A binder for this site has to cover a largely oily patch of helix while also accommodating the polar and charged groups scattered around it. Burying hydrocarbon is generally favorable, but a polar group stripped of water needs a new partner. The target is a putative NTP binding protein from Methylophaga that contains a STAS domain, and the binder is a nanobody.

Target sequence: MTVSLDDATQRLIVSDVLTFETVAQNLAQSEPLIAELTTINVDLENVEHSDSAGLALLIQWLRMAKQQDKAIYFSNLPTQMQAMAKASGLETLLPQESL

Starting nanobody: QVQLVESGGGSVQAGGSLRLSCAASGVTSSFFGVGWFRQAPGKQREFVAAIFVEVGFTYYADSVKGRFTITRDNAKNTMYLQMDSLKPEDTAVYYCNAQEVRGGSSVDNYWGQGTQVTVSS

Predicted structure:
Amino acid sequence: MTVSLDDATQRLIVSDVLTFETVAQNLAQSEPLIAELTTINVDLENVEHSDSAGLALLIQWLRMAKQQDKAIYFSNLPTQMQAMAKASGLETLLPQESL
Amino acid sequence: QVQLVESGGGSVQAGGSLRLSCAASGVTSSFFGVGWFRQAPGKQREFVAAIFVEVGFTYYADSVKGRFTITRDNAKNTMYLQMDSLKPEDTAVYYCNAQEVRGGSSVDNYWGQGTQVTVSS
């Protein structure tokens, strides 16, 4: 399991390598966790490797949050993911907050 | 009932090209991702290329970057894999795959029956 809820901070902790083979399962596993949250805070500090698969996952979480009328924020985005978001014109669509 | 059918396989010389097609039928909802895997005799199935459907992002295994191009035609529910600069190591049965994310923490994976690609030196 590469996504979990940290009870102390109420943040979704994402870890491991995000690839085509792993991101669908991350999305599926996050659904019940997100259902219990009013504000979704996604912490990417423990993501070791990511590419367009990781970015696709974040965009899907943004869509889920909008569908459920919930706020969503991303923190500790890996540098490569930030660069890909900027290159794809998605930088402003990923709300970020500092810890 | 989702069915995936591959076509376009065959034999080519090294350096040649092939274009694979994957037609989907029975589709009742959007897929999260669609893509291609391959399996050579005696080896594990390995990832080749994919499209994340709603965002349109493509993703490639390192071994095929710059040589293969995946595209999708939403109007025909068909995806394609253009394979250029083929090498003998690309010889495998190629499978298309589609992923549907369902509630309850589960993913449905749909697989085609496969199409053979053989690259001679």
């Amino acid at each position: 399991m590469t996504v979990s809820l940290d009870d102390a901070t109420q943040r979704l902790i994402v870890s491991d390598v995000l690839t085509f083979e792993t991101v669908a399962q991350n999305l599926a596993q996050s659904e019940p966790l997100i259902a219990e949250l009013t504000t979704i805070n996604v912490d990417l500090e423990n993501v070791e490797h990511s590419d367009s698969a990781g970015l696709a996952l974040l965009i899907q979480w943004l869509r889920m949050a909008k569908q459920q009328d919930k706020a969503i924020y991303f923190s500790n985005l890996p540098t490569q993911m930030q660069a890909m978001a900027k290159a794809s014109g998605l930088e402003t669509l990923l709300p970020q907050e500092s810890l | 009932q989702v069915q995936l059918v591959e076509s376009g396989g065959g034999s080519v010389q090294a350096g040649g090209s092939l274009r694979l097609s994957c037609a989907a039928s029975g589709v009742t909802s959007s897929f999260f991702g669609v893509g291609w895997f391959r399996q050579a005799p005696g080896k594990q199935r390995e990832f080749v290329a994919a499209i994340f459907v709603e965002v349109g992002f493509t993703y490639y295994a390192d071994s095929v970057k710059g040589r293969f191009t995946i595209t999708r035609d939403n109007a025909k529910n068909t995806m394609y894999l253009q394979m250029d600069s083929l090498k003998p190591e690309d010889t495998a049965v190629y499978y298309c795959n589609a992923q549907e994310v369902r509630g309850g923490s589960s993913v449905d994976n749909y697989w085609g029956q496969g199409t053979q690609v053989t690259v001679s030196s």

All structures and outcomes here come from computation, not from experiment. Residues are numbered sequentially along each chain, without an antibody numbering scheme. Each trial modifies the best design so far, called the parent sequence, and is compared with it.

What happens when the nanobody takes E54S, Q99L and S105G together? The variant ranks far worse, and the model cannot place it reliably. In the parent sequence, Glu54 in CDR2 forms a salt bridge with the target's Arg63. In CDR3, Gln99 rests on target Phe20 and Ala24, and Ser105 makes a backbone hydrogen bond to target Gln25. Three polar side chains disappear at once, so none can be singled out.

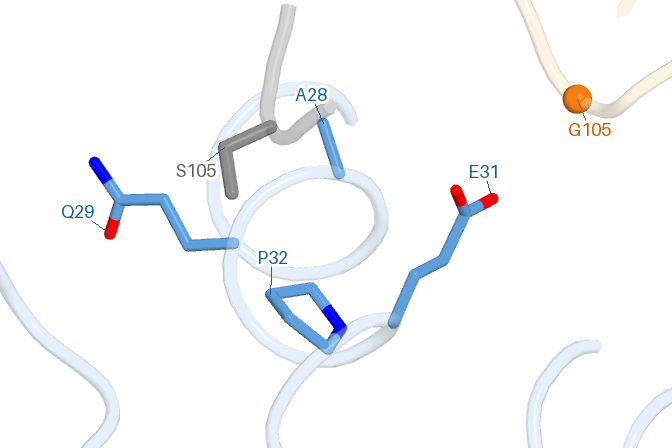
S105G laid onto the parent's pose near Ala28, Gln29, Glu31 and Pro32, with the old side chain in gray, the new in orange and target residues in blue. Here and below, any dashes link polar atoms that lie close in one sampled model; the description keeps to bonds found in a majority of the models.

How does the combination V55M, F57S and G104Y fare? It is far inferior by the score, with no dependable pose. Val55 and Phe57 of CDR2 normally share a hydrophobic stretch of the target, the valine against Ala56 and Ile59, the ring against Ser52, Leu55, Ala56 and Leu90. Serine would leave much of that uncovered, though the longer methionine could also be responsible, as could a tyrosine replacing CDR3's Gly104, which only grazes target Glu31.

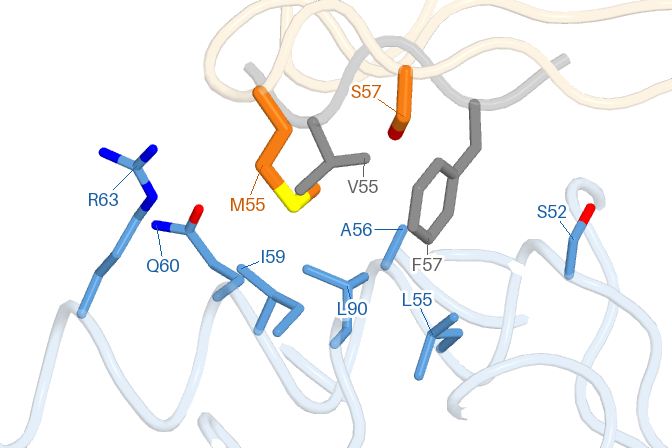
V55M and F57S with target residues including Leu55, Ala56, Ile59 and Leu90.

What does F32R do in CDR1? By the model, it makes the nanobody far less likely to bind, and no trustworthy complex emerges. The original phenylalanine lies against the target's Val23, Ala24, Leu27 and Gln60. Those neighbors are mostly nonpolar and none is acidic, so arginine would probably bury a charge with nothing to balance it.

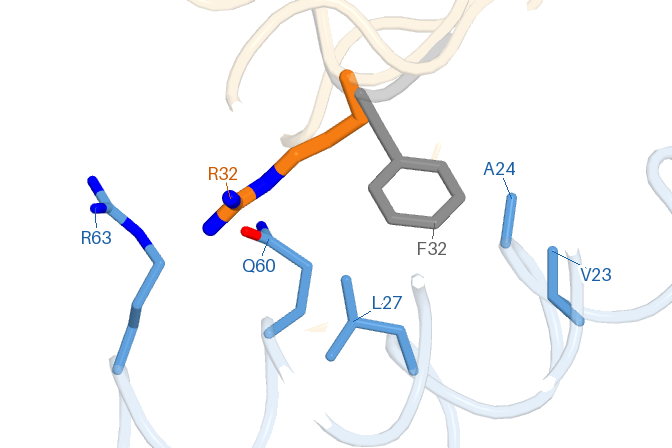
F32R overlaid on the parent's pose, with target Val23, Ala24, Leu27, Gln60 and Arg63.

What about V101S in CDR3? This substitution ranks worse and leaves the pose uncertain. Valine's branched hydrocarbon sits on target Ala24, Leu27 and Ala28. Serine is smaller and carries a hydroxyl that none of those side chains can hydrogen-bond to, which may explain the loss.

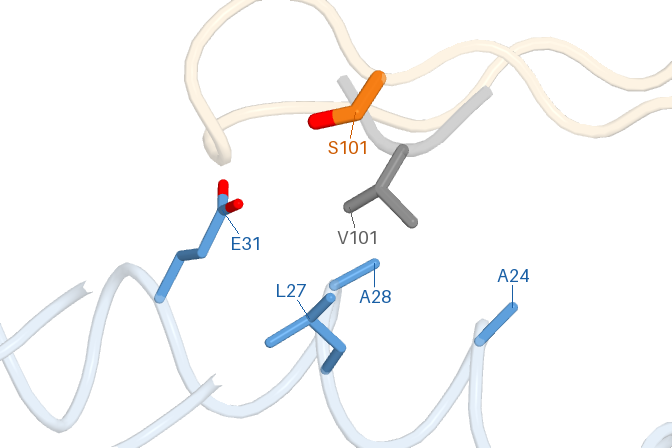
V101S overlaid on the parent's pose beside target Ala24, Leu27, Ala28 and Glu31.

How do F57K, T58R and S105Q work as a set? The result is far inferior by the score and has no reliable pose. Lysine brings a charge to where Phe57 meets the target's Leu55 and Leu90, a plausible mismatch. However, the nanobody's Thr58 and Ser105, which make backbone hydrogen bonds to target Ser52 and Gln25 respectively, also grow longer, so the cause remains open.

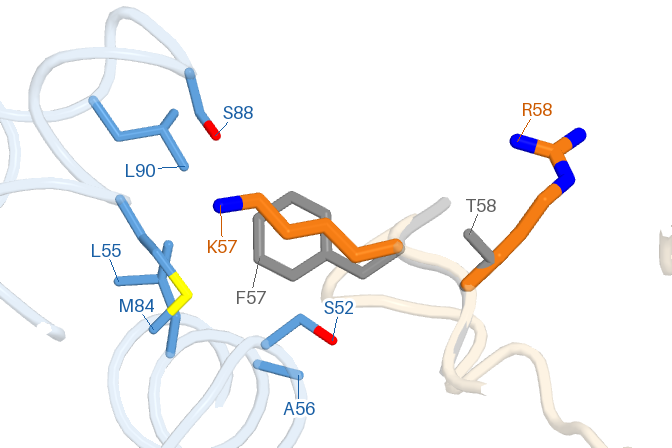
F57K and T58R laid onto the parent's pose, with target residues including Ser52, Leu55, Ala56 and Leu90.

What follows from A50I, F52W and S106F? The design ranks far worse, without a convincing docked position. In the parent sequence, CDR2's Ala50 and Phe52 both touch the target's Phe20, and Phe52 also reaches target Val23, Ala53 and Ala56. Enlarging both may overfill that space. The part played by CDR3's Ser106, which merely brushes target Ala28, cannot be separated out.

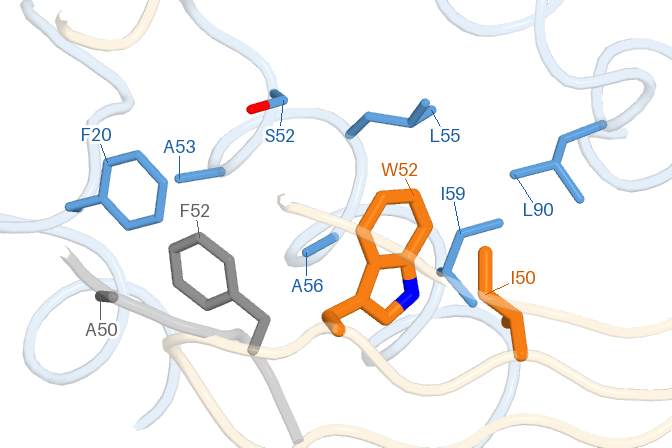
F52W and A50I among target residues including Phe20, Ala53, Leu55 and Ala56.

Does T58V change anything? The ranking is essentially level, so the parent sequence stays. The threonine's backbone hydrogen bond to target Ser52 is gone, and valine makes no consistent contact with the target. Since the two side chains are similar in shape, the result suggests that neither the hydroxyl nor that bond matters much here.

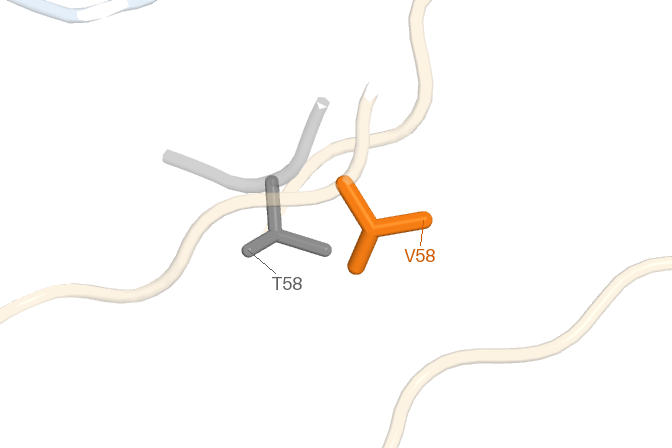
T58V, with no target residue near enough to be drawn.

What is the effect of A50F alone? The model finds this nanobody far less likely to bind and settles on no clear pose. The alanine's methyl group touches target Phe20, which is also surrounded by the nanobody's Phe52 and its framework residues Phe37 and Phe47. Another ring probably takes up the room that the target's own ring needs.

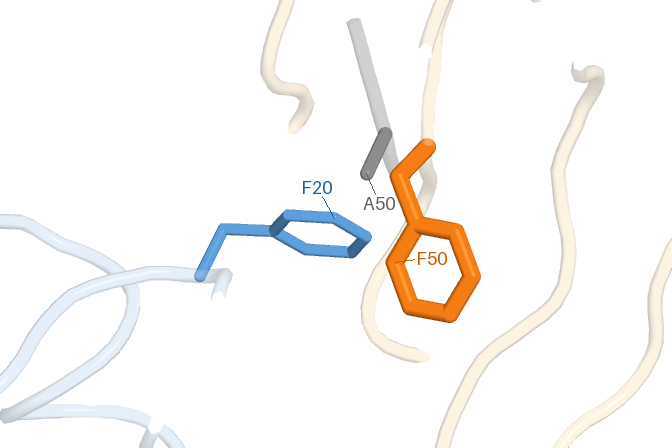
A50F next to the target's Phe20.

Where do E54S, S105G and S106Y leave the design? It ranks about the same, and the substitutions are not kept. Ser54 trades the salt bridge with target Arg63 for a hydrogen bond to target Gln60. Gly105 loses the backbone bond to target Gln25, and Tyr106, like the serine before it, only skims target Ala28. Two of these substitutions were also in the first trial, which casts suspicion on Q99L there, although it has not been tested alone.

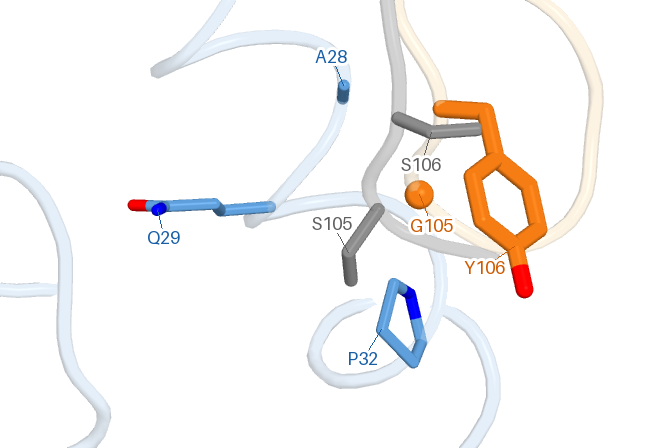
S105G and S106Y near target Ala28, Gln29 and Pro32.

How does E54N compare on its own? It is roughly equal by the score, leaving the parent sequence in place. The neutral asparagine cannot form a salt bridge, but it leans on target Arg63 and hydrogen-bonds to target Gln60. Elsewhere, the nanobody's Ser105 loses its bond to target Gln25. Position 54 apparently does not need a charge, perhaps because a salt bridge competing with water yields little net benefit.

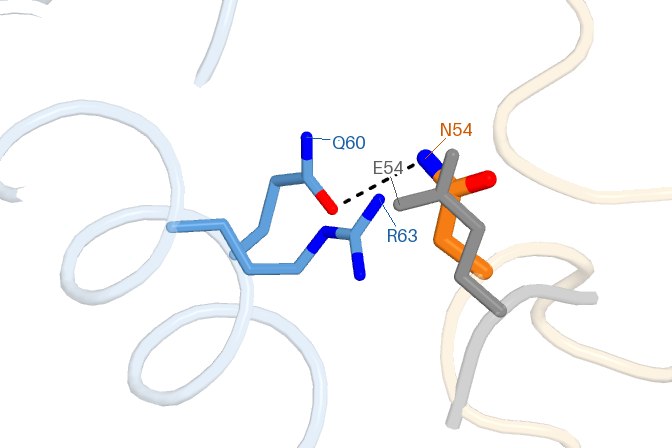
E54N with the target's Gln60 and Arg63.

What comes of three tyrosines, A50Y, F52Y and F57Y? The variant ranks far worse and cannot be positioned with confidence. Position 50 again gains a ring beside target Phe20, and the A50F result suggests that this could be enough to account for the drop. The other two substitutions add hydroxyls to rings that lie on largely nonpolar surface, including target Ala56.

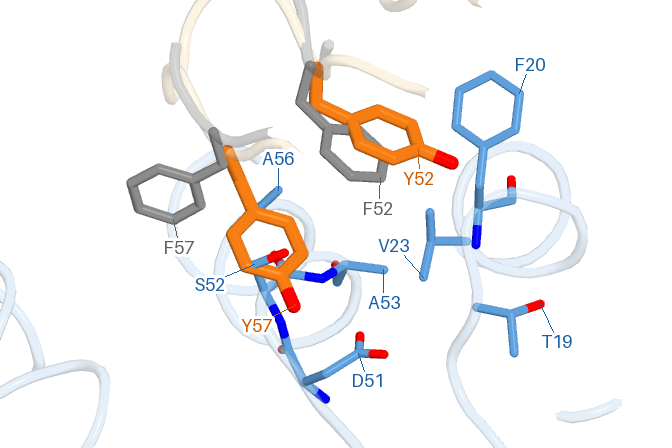
F57Y and F52Y overlaid on the parent's pose, with target residues including Phe20, Val23, Ser52 and Ala56.

And F52Y by itself? It is inferior by the score. The tyrosine keeps contact with target Phe20, Ala53 and Ala56 but loses Val23, while the nanobody's Tyr59 shifts its packing from target Phe20 to Ser52. The added hydroxyl gains no hydrogen bond to the target and seems to disturb a snug nonpolar fit.

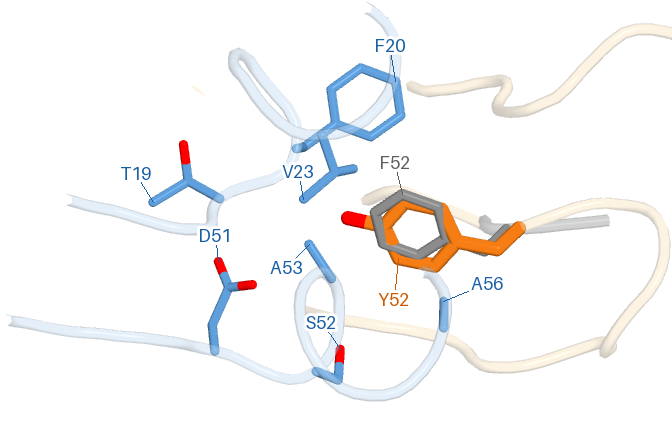
F52Y among target residues including Phe20, Val23, Ala53 and Ala56.

How does the model treat A50V, G103T and V107I? It rates this design far less likely to bind and offers no firm pose. In CDR3, Gly103 had only slight contact with target Glu31, and Val107 lay on target Ala24 and Gln25. Either substitution could matter, but every variant that enlarges the nanobody's Ala50 has dropped sharply, so even valine may crowd target Phe20.

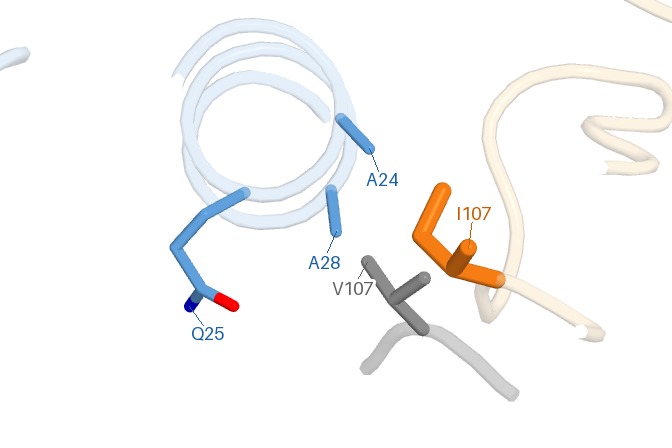
V107I beside target Ala24, Gln25 and Ala28.

What do V34I, F57I and Y59R bring? This design ranks better and becomes the parent sequence. In CDR1, Ile34 only grazes target Phe20, as valine did. Ile57 keeps the contacts with target Ser52, Leu55 and Ala56 while giving up Leu90. In CDR2, Tyr59 had touched target Phe20 and hydrogen-bonded to Asp51, whereas Arg59 leaves Phe20 and forms a salt bridge with that aspartate. The charge pairing may help, but the gain belongs to the three substitutions jointly.

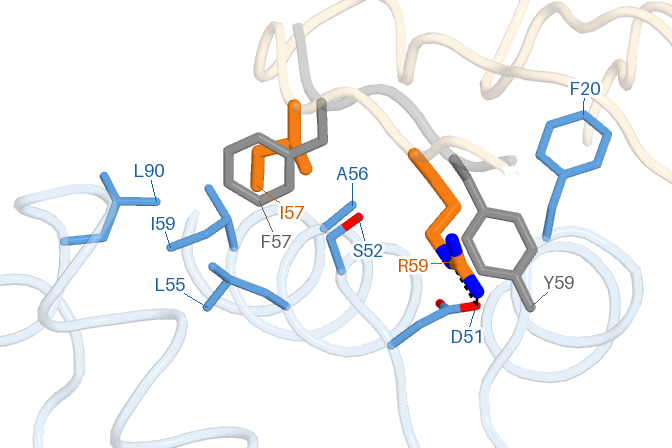
F57I and Y59R with target residues including Phe20, Asp51, Ser52, Leu55 and Ala56.

What happens if that arginine is replaced through R59N? The variant is far superior by the score, and it is carried forward with Ile34 and Ile57 as the new parent sequence. The salt bridge gives way to hydrogen bonds with both Asp51 and Ser52 of the target. Asparagine's short amide can donate and accept hydrogen bonds, and it has less flexibility to lose than arginine. A compact fit to these two neighbors seems to count for more than opposite charge.

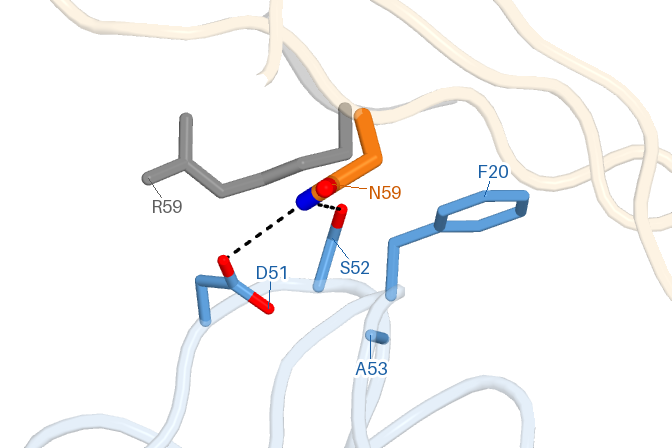
R59N near target Phe20, Asp51, Ser52 and Ala53.

How does V55E perform? It ranks worse. Glutamate touches the same target residues as valine, Ala56 and Ile59, and forms no salt bridge with the target's nearby Arg63. The likely cost is a carboxylate held beside nonpolar side chains with no compensating partner.

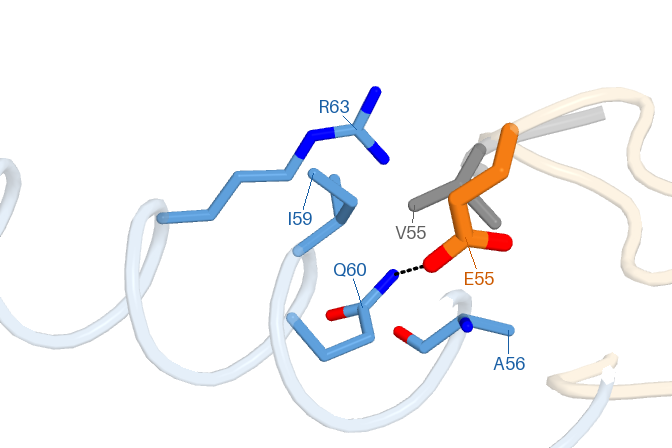
V55E with target Ala56, Ile59, Gln60 and Arg63.

What does N59Y, which restores the starting residue, do in this background? By the model, the nanobody becomes far less likely to bind. Tyrosine lies against target Thr19, Phe20, Asp51 and Ala53 and still hydrogen-bonds to Asp51, but the bond to target Ser52 is lost. Touching more residues evidently does not guarantee a better fit. Like arginine, tyrosine is large and bonds to only one of asparagine's two partners, which may be why both rank below it.

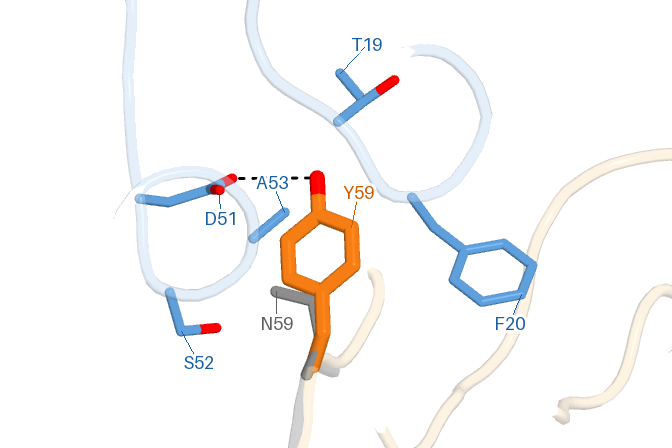
N59Y with target Thr19, Phe20, Asp51, Ser52 and Ala53.

What is the outcome of F32Y? The ranking hardly moves, and the parent sequence is retained. Tyrosine covers the same target residues as phenylalanine: Val23, Ala24, Leu27 and Gln60. Together with the F32R result, this suggests that the ring's packing is what matters, and that this position has room for a hydroxyl that the nanobody's position 52 tolerates less well.

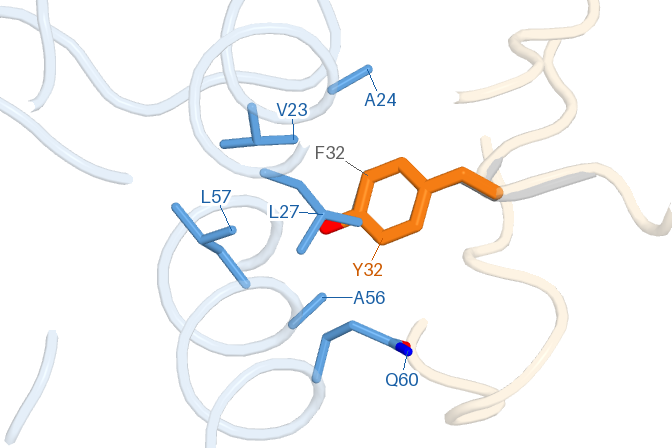
F32Y among target residues including Val23, Ala24, Leu27 and Gln60.

The best design overall carries V34I, F57I and Y59N. It ranks far better than the starting nanobody, and its interface is predicted with confidence.

Final nanobody: QVQLVESGGGSVQAGGSLRLSCAASGVTSSFFGIGWFRQAPGKQREFVAAIFVEVGITNYADSVKGRFTITRDNAKNTMYLQMDSLKPEDTAVYYCNAQEVRGGSSVDNYWGQGTQVTVSS

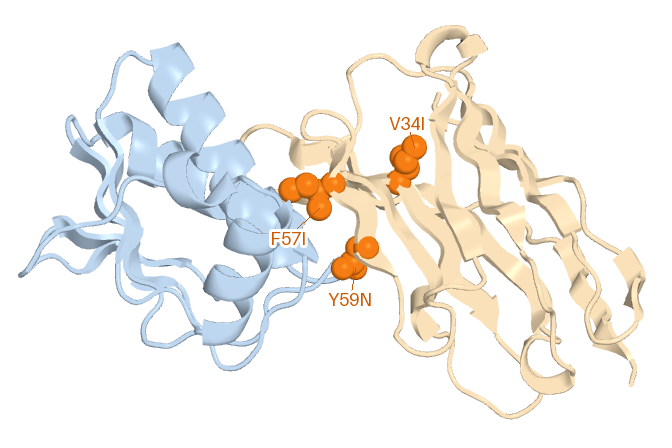
The whole final complex, with the target in pale blue, the nanobody in pale orange and the side chains that differ from the start as orange spheres.

For this target, the predictions favor a close-fitting nonpolar core with a well-placed polar side chain at its edge. The target's Phe20 is enclosed by the nanobody's Phe37, Phe47, Ala50, Phe52 and Gln99, the last also hydrogen-bonding to its backbone in the final model. Position 50 is best left small, and position 52 does better with phenylalanine than with tyrosine. Along the target's helices, the model prefers an aromatic ring at nanobody position 32 and valine at 55 and 101. Hydrophobic isoleucine serves at 57, though neither it nor Ile34 has been tested alone.

The clearest predicted gain comes from asparagine at nanobody position 59, bonding to both Asp51 and Ser52 of the target. Nanobody positions 54, 58, 105 and 106 appear more forgiving. The predictions argue against adding bulk around the target's Phe20, placing charged or small polar side chains on its nonpolar patches, and assuming that a salt bridge or a larger contact area will improve a design.